# Nanobody variants against a Paracoccaceae antibiotic biosynthesis monooxygenase

The starting design was a 124-residue nanobody (VHH), modelled against a strand and a neighbouring helix of an antibiotic biosynthesis monooxygenase from Paracoccaceae.

Target sequence: MRTVTLSGFLIARSLEEADRIAALLPAHAASTRAEPGCLSFEVWRSQADPVRFAVREVFADRAAFDRHQEALAASPWGRATSGVPRDYRITEGLAPAVLRGPVRPRERE

Starting design: DVQLVESGGGLVQPGGSLRLSCAASGFTIDDYVMSWFRQAPGKEREFIGAIIWRSNSKYYAVSEKGRFTISRDNSKNTLYLQMNSLRPEDTAVYYCAAKKGLIKMFLSDSYDYWGQGTLVTVSS

Predicted starting complex, target first:
């Protein structure tokens, strides 16, 4: 099946940048969760390493994921974070769409 | 004028390691997403992972989790793929590719430029 799961880390280049990311995150999360085909969107900041944000996203299919990437490119969030390094893993396959709870953070890995 | 030249392929035993290189020239690499794909005999090209050159952001197909690492050397305009714990099913021609932007990064048809490929054979 065809869900797209993305997980990993957004890694700010400084604590100041991390604070700016954290300030922008609520609006970005709300917008992303409202997108058709976004099944889950979770981001949380590491306590152990405050420049790191753990990310887990689930989209209904590749088309929904691609639309999200288009929306990111055009968004204030996308512009503010375009230079921020990411370390993401992507899976295509069947996932339970009805499970929307946060994934346990892996802040110390 | 764009060139992508892969190297580092060869014959390796199961459990072994290889590092592939892709030397890039003829374009402004900072504006590109650089990716690795592979194609095993009789199969379609399979996305391995990508790097956004400017930000050093990395995206991996999860099937390669923990075994493959993408990196770059910005001073040499060279993309790398470190492959560890190789298995016979990793036997394929490995390609690097370049495109602008992240949209459709999994789709080989979206890429503007391709190397000629380097063969990796994993067998005992």
């Amino acid at each position: 099946m065809r869900t797209v799961t993305l997980s990993g880390f957004l890694i700010a280049r400084s604590l100041e940048e991390a604070d700016r990311i954290a300030a922008l995150l609520p609006a970005h999360a709300a917008s992303t969760r409202a997108e058709p085909g976004c099944l889950s969107f979770e981001v949380w900041r590491s306590q152990a390493d405050p420049v790191r944000f753990a990310v887990r996203e689930v989209f209904a299919d590749r088309a929904a994921f691609d639309r999200h990437q288009e929306a990111l490119a055009a968004s204030p969030w996308g512009r503010a974070t375009s230079g921020v390094p990411r370390d993401y893993r992507i899976t295509e396959g069947l996932a339970p769409a009805v499970l929307r709870g946060p994934v346990r953070p892996r802040e110390r890995e | 004028d764009v060139q992508l030249v892969e190297s580092g392929g060869g014959l390796v035993q199961p459990g072994g390691s290889l590092r592939l290189s892709c030397a890039a020239s003829g374009f402004t690499i900072d504006d590109y997403v650089m990716s690795w794909f592979r194609q095993a005999p009789g199969k379609e090209r399979e996305f391995i992972g990508a790097i956004i050159w400017r930000s050093n952001s990395k995206y991996y197909a999860v099937s390669e989790k923990g075994r493959f690492t993408i990196s770059r050397d910005n001073s040499k305009n060279t993309l790398y793929l470190q492959m560890n714990s190789l298995r016979p099913e990793d036997t394929a021609v490995y390609y690097c590719a370049a495109k602008k932007g992240l949209i459709k990064m999994f789709l080989s048809d979206s890429y503007d430029y391709w190397g000629q490929g380097t063969l990796v054979t994993v067998s005992s």

Numbering runs sequentially along each chain and follows no antibody scheme. Binder Lys58 in CDR2 and framework residues Tyr60 and Val62 paired backbone to backbone with the target strand carrying Arg86, Tyr88 and Ile90. Nearby, binder Ser57 hydrogen bonded to the backbone of target Val84 and Arg86, binder Ser55 rested on target Gly83, and binder Tyr59 covered target Leu6, Tyr88 and Ile90. CDR3 residues Ile103 to Leu107 lay along the target helix between Arg62 and Glu70.

All structures and effects here were computed, and binding was never measured. Each round started from the best design so far.

## Round 1: L107S

Binder Leu107, which lay against target Arg62, became serine. Predicted binding was improved, and the edit was kept. Ser107 only grazed the arginine, although later models showed a hydrogen bond between them. A small polar residue probably suited this charged neighbour better than a hydrophobic one.

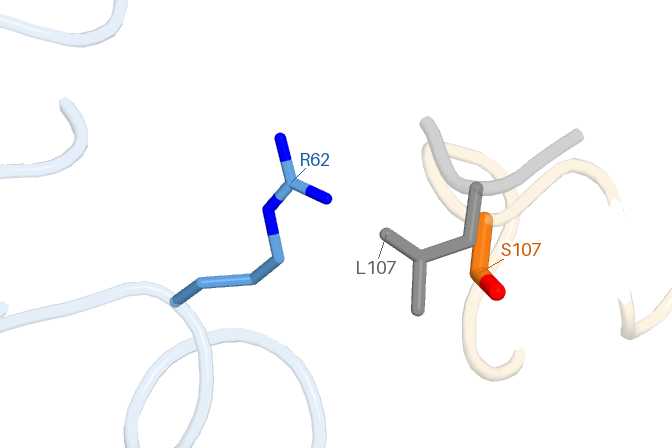
L107S beside target Arg62, with the old side chain in gray, the new one in orange and the target in blue. Here and below, any dashes link polar atoms that lie close in one sampled model; a bond that most other predictions lack is treated as absent in the text.

## Round 2: K104G

Glycine replaced binder Lys104, which rested on target Asp66. The modelled interaction got weaker, so lysine stayed. Gly104 made a backbone hydrogen bond to that aspartate, binder Ile103 also reached it, and binder Tyr59 gained contact with target Leu6. These gains apparently did not make up for losing a long, positive side chain beside an acidic residue.

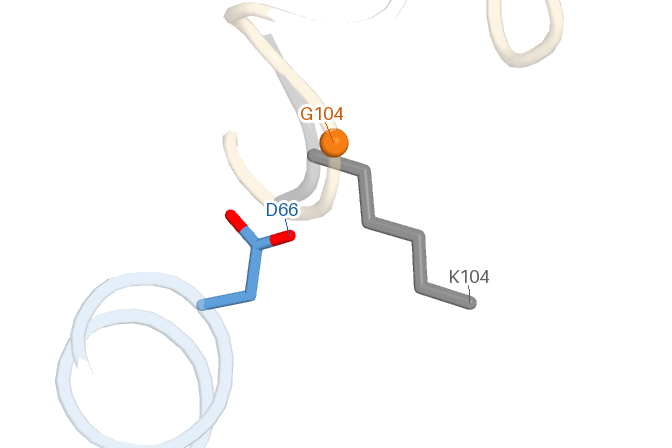
K104G beside target Asp66.

## Round 3: S55N/K58F/F106T

Three binder residues changed together: Ser55 on target Gly83, Lys58 on the target strand, and Phe106 against target Val4, Arg62 and Ile90. The combination was predicted to be harmful and was dropped.

Asn55 added a hydrogen bond to the backbone of target Ser82, Phe58 kept the strand pairing, and Thr106 hydrogen bonded to target Arg62. The ring's packing was gone, as were the contacts of binder Ser57 with target Pro85 and binder Met105 with target Phe65. Lost packing may have outweighed the new bonds, but no single edit could be blamed.

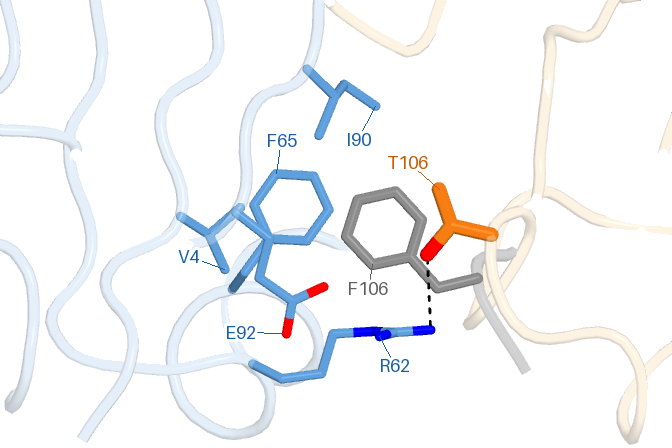
F106T among target Val4, Arg62, Phe65, Ile90 and Glu92.

## Round 4: F106L

Binder Phe106, still against target Val4, Arg62 and Ile90, became leucine. This was expected to enhance affinity, and it joined L107S in the best design so far. Leu106 settled against target Phe65 and Ile90, while binder Ser57 lost target Pro85 and binder Met105 lost target Phe65. The smaller hydrophobic side chain may have fitted between helix and strand more easily than a rigid ring.

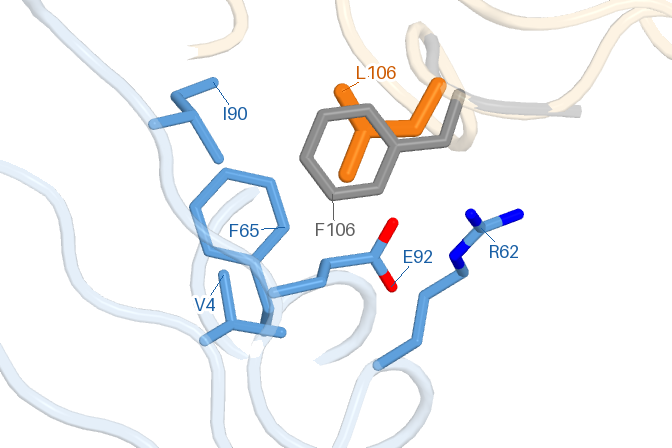
F106L with target Val4, Arg62, Phe65, Ile90 and Glu92.

## Round 5: S57Y/K58D/S107Y

This round altered binder Ser57 and Lys58, both bonded to the target backbone around Arg86, and binder Ser107, bonded to target Arg62. Predicted binding was greatly reduced, and none of the edits was kept. The binder could not be placed reliably, so no new contacts could be assigned. Added bulk at position 57 or a negative charge near target Asp87 might have contributed.

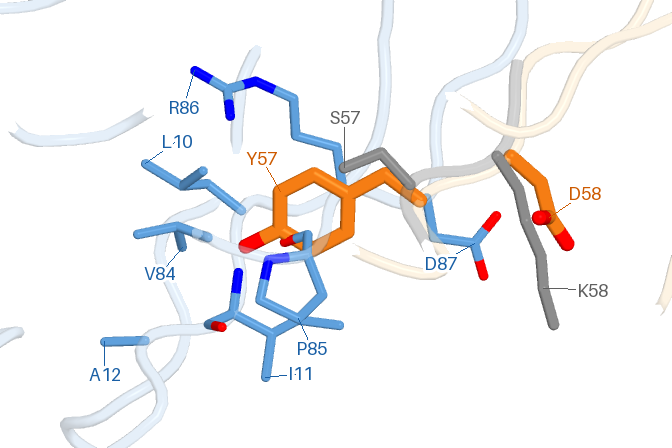
S57Y/K58D laid onto the earlier design's pose, with target Leu10 to Ala12 and Val84 to Asp87.

## Round 6: L106I

Binder Leu106, in contact with target Phe65 and Ile90, was exchanged for its isomer isoleucine. The modelled interaction got weaker, and leucine was retained. Ile106 leaned on target Arg62 and missed both hydrophobic partners. Since the two residues are the same size, the likely cause was shape, with isoleucine branching closer to the backbone.

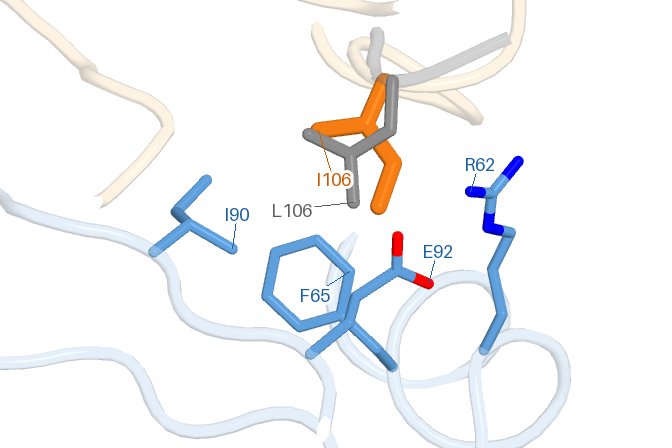
L106I near target Arg62, Phe65, Ile90 and Glu92.

## Round 7: S57Y

Tyrosine alone replaced binder Ser57, which had hydrogen bonded to the backbone of target Val84 and Arg86. The edit was predicted to be severely damaging and was discarded. No dependable binding arrangement emerged. Serine's short reach probably held the chains too close for an aromatic ring to fit, and this edit by itself could have accounted for round 5.

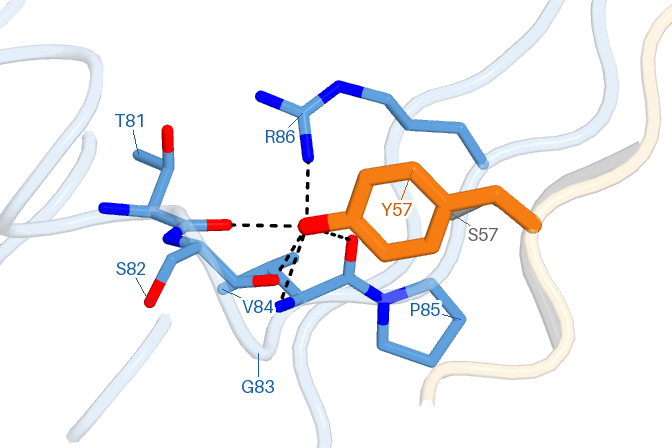
S57Y beside the target stretch from Thr81 to Arg86.

## Round 8: S55G

Binder Ser55, resting on target Gly83, was trimmed to glycine. Predicted binding was sharply reduced, so serine stayed. Gly55 had no lasting contact with the target, and the binder shifted position. One small contact hardly explained so large an effect, though glycine may also have loosened the CDR2 turn.

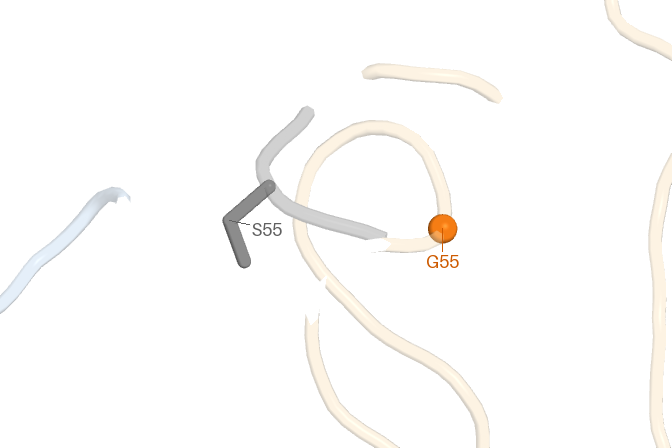
S55G, with the old binder laid onto the new pose and no target residue near enough to draw.

## Round 9: L106G

Glycine took the place of binder Leu106, removing the side chain that met target Phe65 and Ile90. The modelled interaction got much weaker, and the edit was dropped. The binder's position became uncertain, consistent with leucine serving as a hydrophobic anchor for CDR3. Extra loop flexibility may have added to the loss.

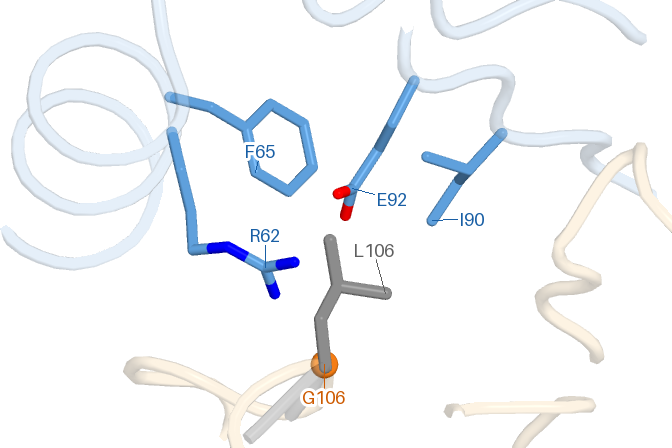
L106G with target Arg62, Phe65, Ile90 and Glu92.

## Round 10: K58T

Binder Lys58, whose backbone paired with target Arg86 and Tyr88, became threonine. This was expected to reduce affinity and was not carried forward. Thr58 preserved the pairing and even added a hydrogen bond to target Asp87, so the contacts did not explain the result. Lysine's positive charge may have been worth more near that aspartate.

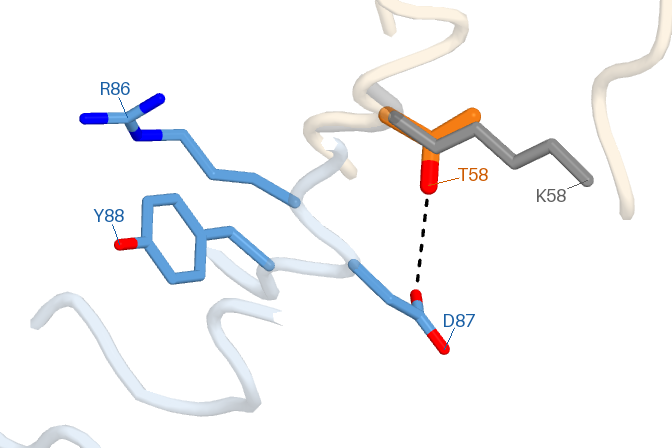
K58T alongside target Arg86, Asp87 and Tyr88.

## Round 11: S57G/Y59D/S107P

The edits fell on binder Ser57, bonded to the target backbone, binder Tyr59, lying over target Tyr88 and Ile90, and binder Ser107, bonded to target Arg62. Together they were predicted to be very harmful and were set aside. The model gave no trustworthy placement. Losing the serine hydroxyls, putting a charge on a hydrophobic patch and constraining CDR3 with proline were all plausible causes.

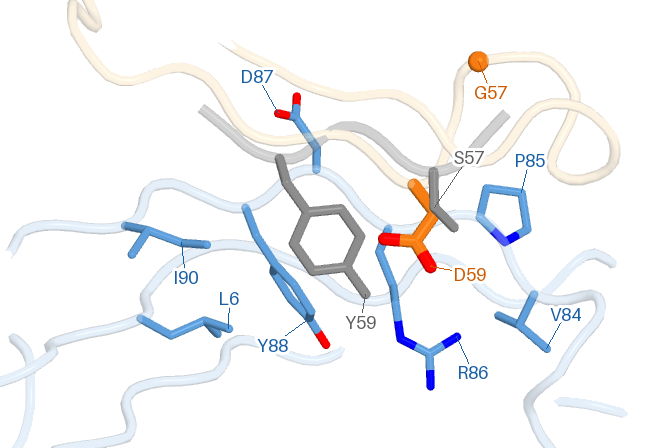
S57G/Y59D laid onto the earlier design's pose, with target Leu6, Val84 to Tyr88 and Ile90.

## Round 12: K100R/K104G/M105F

Of these three CDR3 residues, Lys104 rested on target Asp66, while Lys100 and Met105 had no consistent partner on the target. Predicted binding was improved, and all three edits entered the best design so far.

Phe105 lay against target Phe65 and Ile90, Gly104 only brushed target Asp66, and Arg100 made no regular contact. Binder Tyr59 gained target Leu6, binder Ile103 gained target Gln69, and the backbone of binder Leu106 hydrogen bonded to target Arg62. Fuller coverage of the hydrophobic patch by the new ring was a plausible reason, although M105F was never tested alone.

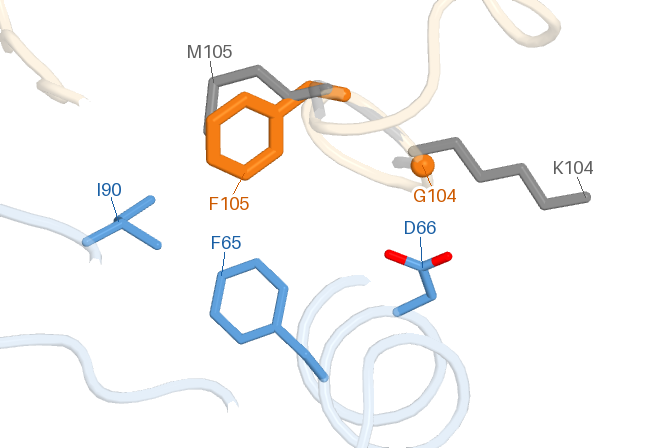
K104G/M105F with target Phe65, Asp66 and Ile90.

## Round 13: Y59R

Arginine replaced binder Tyr59, which covered target Leu6, Tyr88 and Ile90. The modelled interaction got far weaker, and tyrosine was retained. Arg59 still touched target Tyr88 and Ile90, but it lost Leu6 and came up against target Arg86. Repulsion between the positive charges, together with the loss of aromatic packing, was the likely cost.

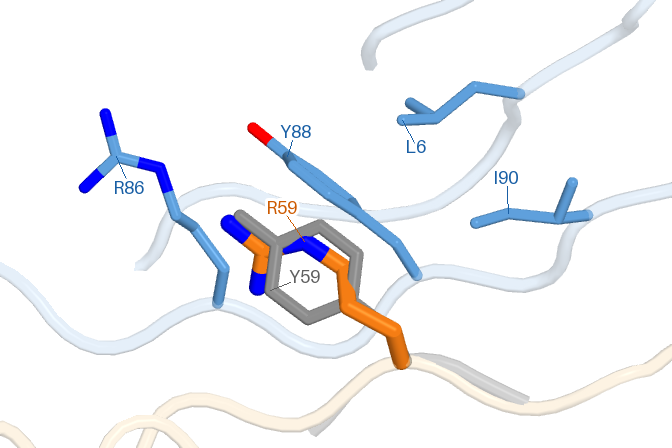
Y59R among target Leu6, Arg86, Tyr88 and Ile90.

## Round 14: S55M/S57Q/G104Y

Larger residues replaced binder Ser55 on target Gly83, binder Ser57 at the backbone of target Val84 and Arg86, and binder Gly104 near target Asp66. Predicted binding was greatly reduced, and the set was dropped. No reliable complex was obtained. Crowding where CDR2 met the target loop would fit round 7, but the three effects could not be separated.

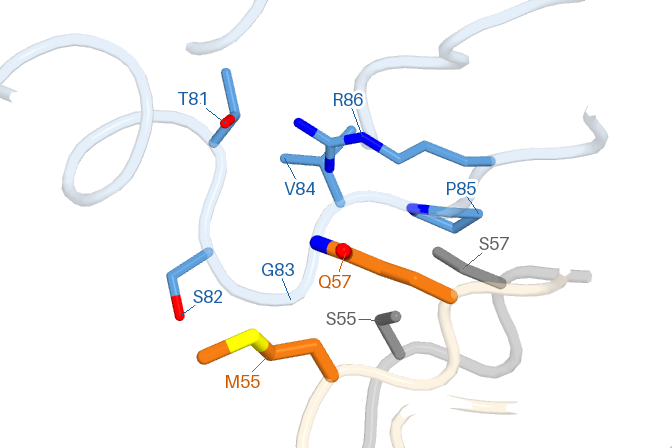
S55M/S57Q beside target Thr81 to Arg86.

## Round 15: S57N

Binder Ser57, hydrogen bonded to the backbone of target Val84 and Arg86, became asparagine. The edit was predicted to be highly damaging, so serine stayed. The binder again had no well-defined position. Asparagine is polar and only modestly larger, which suggested that the site depended on serine's particular size and hydrogen bond geometry.

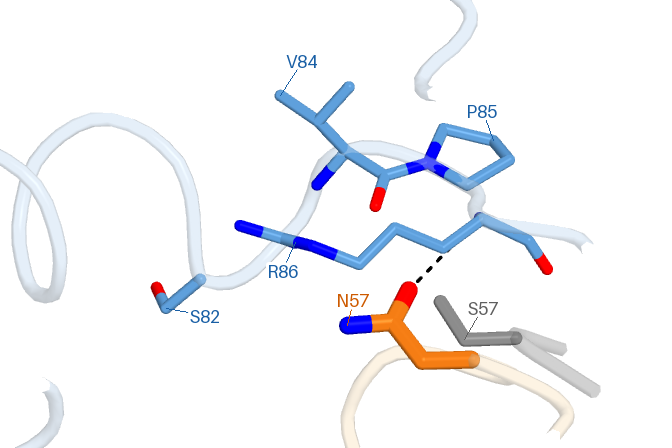
S57N with target Ser82, Val84, Pro85 and Arg86.

## Round 16: S55W/N56Y/F105Y

This round changed binder Ser55 on target Gly83, binder Asn56 at the fringe of target Arg86, and binder Phe105 against target Phe65 and Ile90. The combination was expected to reduce affinity greatly and was not kept. Its placement was too uncertain to read contacts from. Large rings may have crowded the CDR2 turn, or the added hydroxyl at position 105 may have suited the hydrophobic patch poorly.

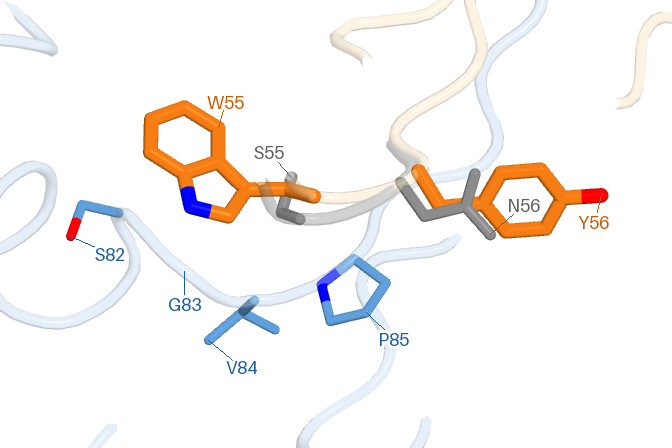
S55W/N56Y near target Ser82, Gly83, Val84 and Pro85.

## Round 17: L102F/F105P/L106G

Within CDR3, Leu102 had skimmed target Gln69, while Phe105 and Leu106 shared target Phe65 and Ile90, with Leu106 also holding target Arg62. With all three replaced, the modelled interaction got much weaker, and the variant was discarded. It found no convincing seat on the target. Removing both side chains from the hydrophobic patch probably mattered, and L106G alone had been similarly costly in round 9.

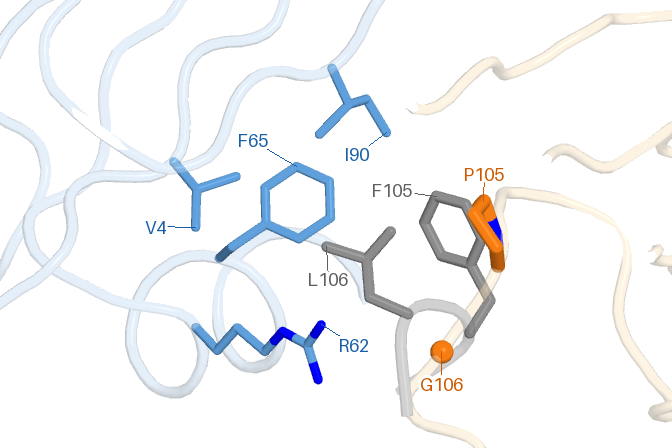
F105P/L106G laid onto the earlier design's pose, with target Val4, Arg62, Phe65 and Ile90.

## Round 18: L106I

Isoleucine was tried at binder position 106 with Phe105 now beside it. Leu106 had touched target Arg62, Phe65 and Ile90, with a backbone hydrogen bond to the arginine. Predicted binding was reduced, and leucine stayed. Ile106 still met target Arg62 and Phe65 but lost Ile90 and the hydrogen bond, while binder Ser107 gained a bond to the arginine. Both isoleucine variants missed target Ile90, suggesting that leucine's shape was better at reaching the strand.

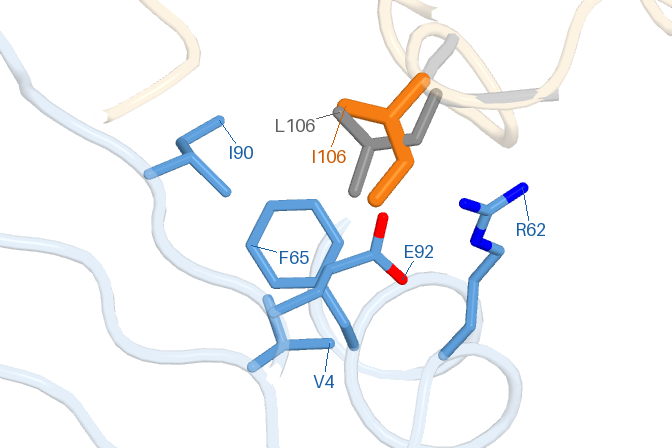
L106I among target Val4, Arg62, Phe65, Ile90 and Glu92.

## Round 19: G104K

Binder Gly104, in marginal contact with target Asp66, was returned to lysine. The edit was predicted to be advantageous and was kept. Lys104 lay against the aspartate, binder Phe105 took over target Gln69 from binder Ile103, and binder Ser107 hydrogen bonded to target Arg62. As in round 2, lysine outperformed glycine, perhaps through charge attraction or a steadier loop. The gain in round 12 had therefore probably come despite K104G.

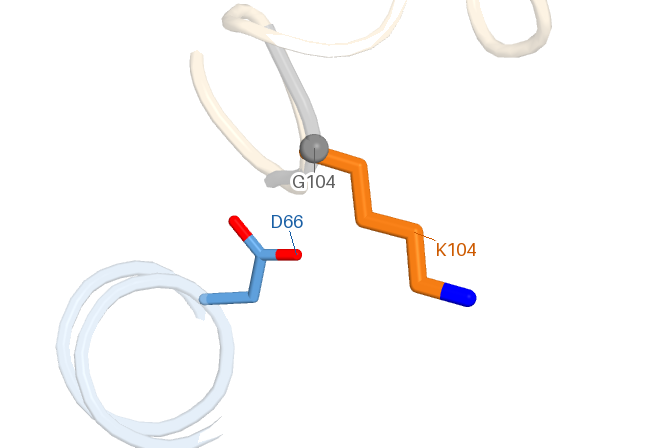
G104K beside target Asp66.

## The design carrying K100R/M105F/F106L/L107S

The variant from round 19 was the best overall. Its predicted binding was greatly improved over the starting design, and its interface was modelled with confidence. All four differences from the start lay in CDR3.

Final sequence: DVQLVESGGGLVQPGGSLRLSCAASGFTIDDYVMSWFRQAPGKEREFIGAIIWRSNSKYYAVSEKGRFTISRDNSKNTLYLQMNSLRPEDTAVYYCAAKRGLIKFLSSDSYDYWGQGTLVTVSS

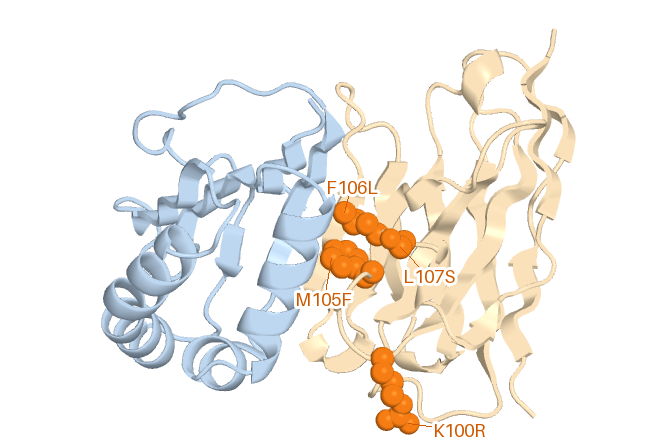
The whole final complex, with the target in pale blue, the binder in pale orange and the side chains that differ from the start as orange spheres.

## What this target wants from a binder

The predictions favored backbone pairing of binder residues 58, 60 and 62 with the target strand from Arg86 to Ile90, supported by specific CDR2 side chains. Serine was preferred at binder positions 55 and 57, close against the target loop. Aromatic Tyr59 suited target Tyr88 and Ile90, and lysine did better than threonine at position 58, near target Asp87.

In CDR3, the favored design covered target Phe65 and Ile90 with hydrophobic Phe105 and Leu106. The evidence was firmest at position 106, where leucine beat phenylalanine, isoleucine and glycine. On either side, the predictions preferred Lys104 facing target Asp66 and a small polar Ser107 facing target Arg62. Binder Arg100 was carried along without evidence of its own.

The predictions argued against enlarging binder Ser57, placing arginine at position 59 beside target Arg86, branching close to the backbone at position 106, and using glycine at positions 55, 104 or 106. They also gave no reason to trade a well-fitted side chain for an extra hydrogen bond, since several variants gained one and were still predicted to bind more weakly.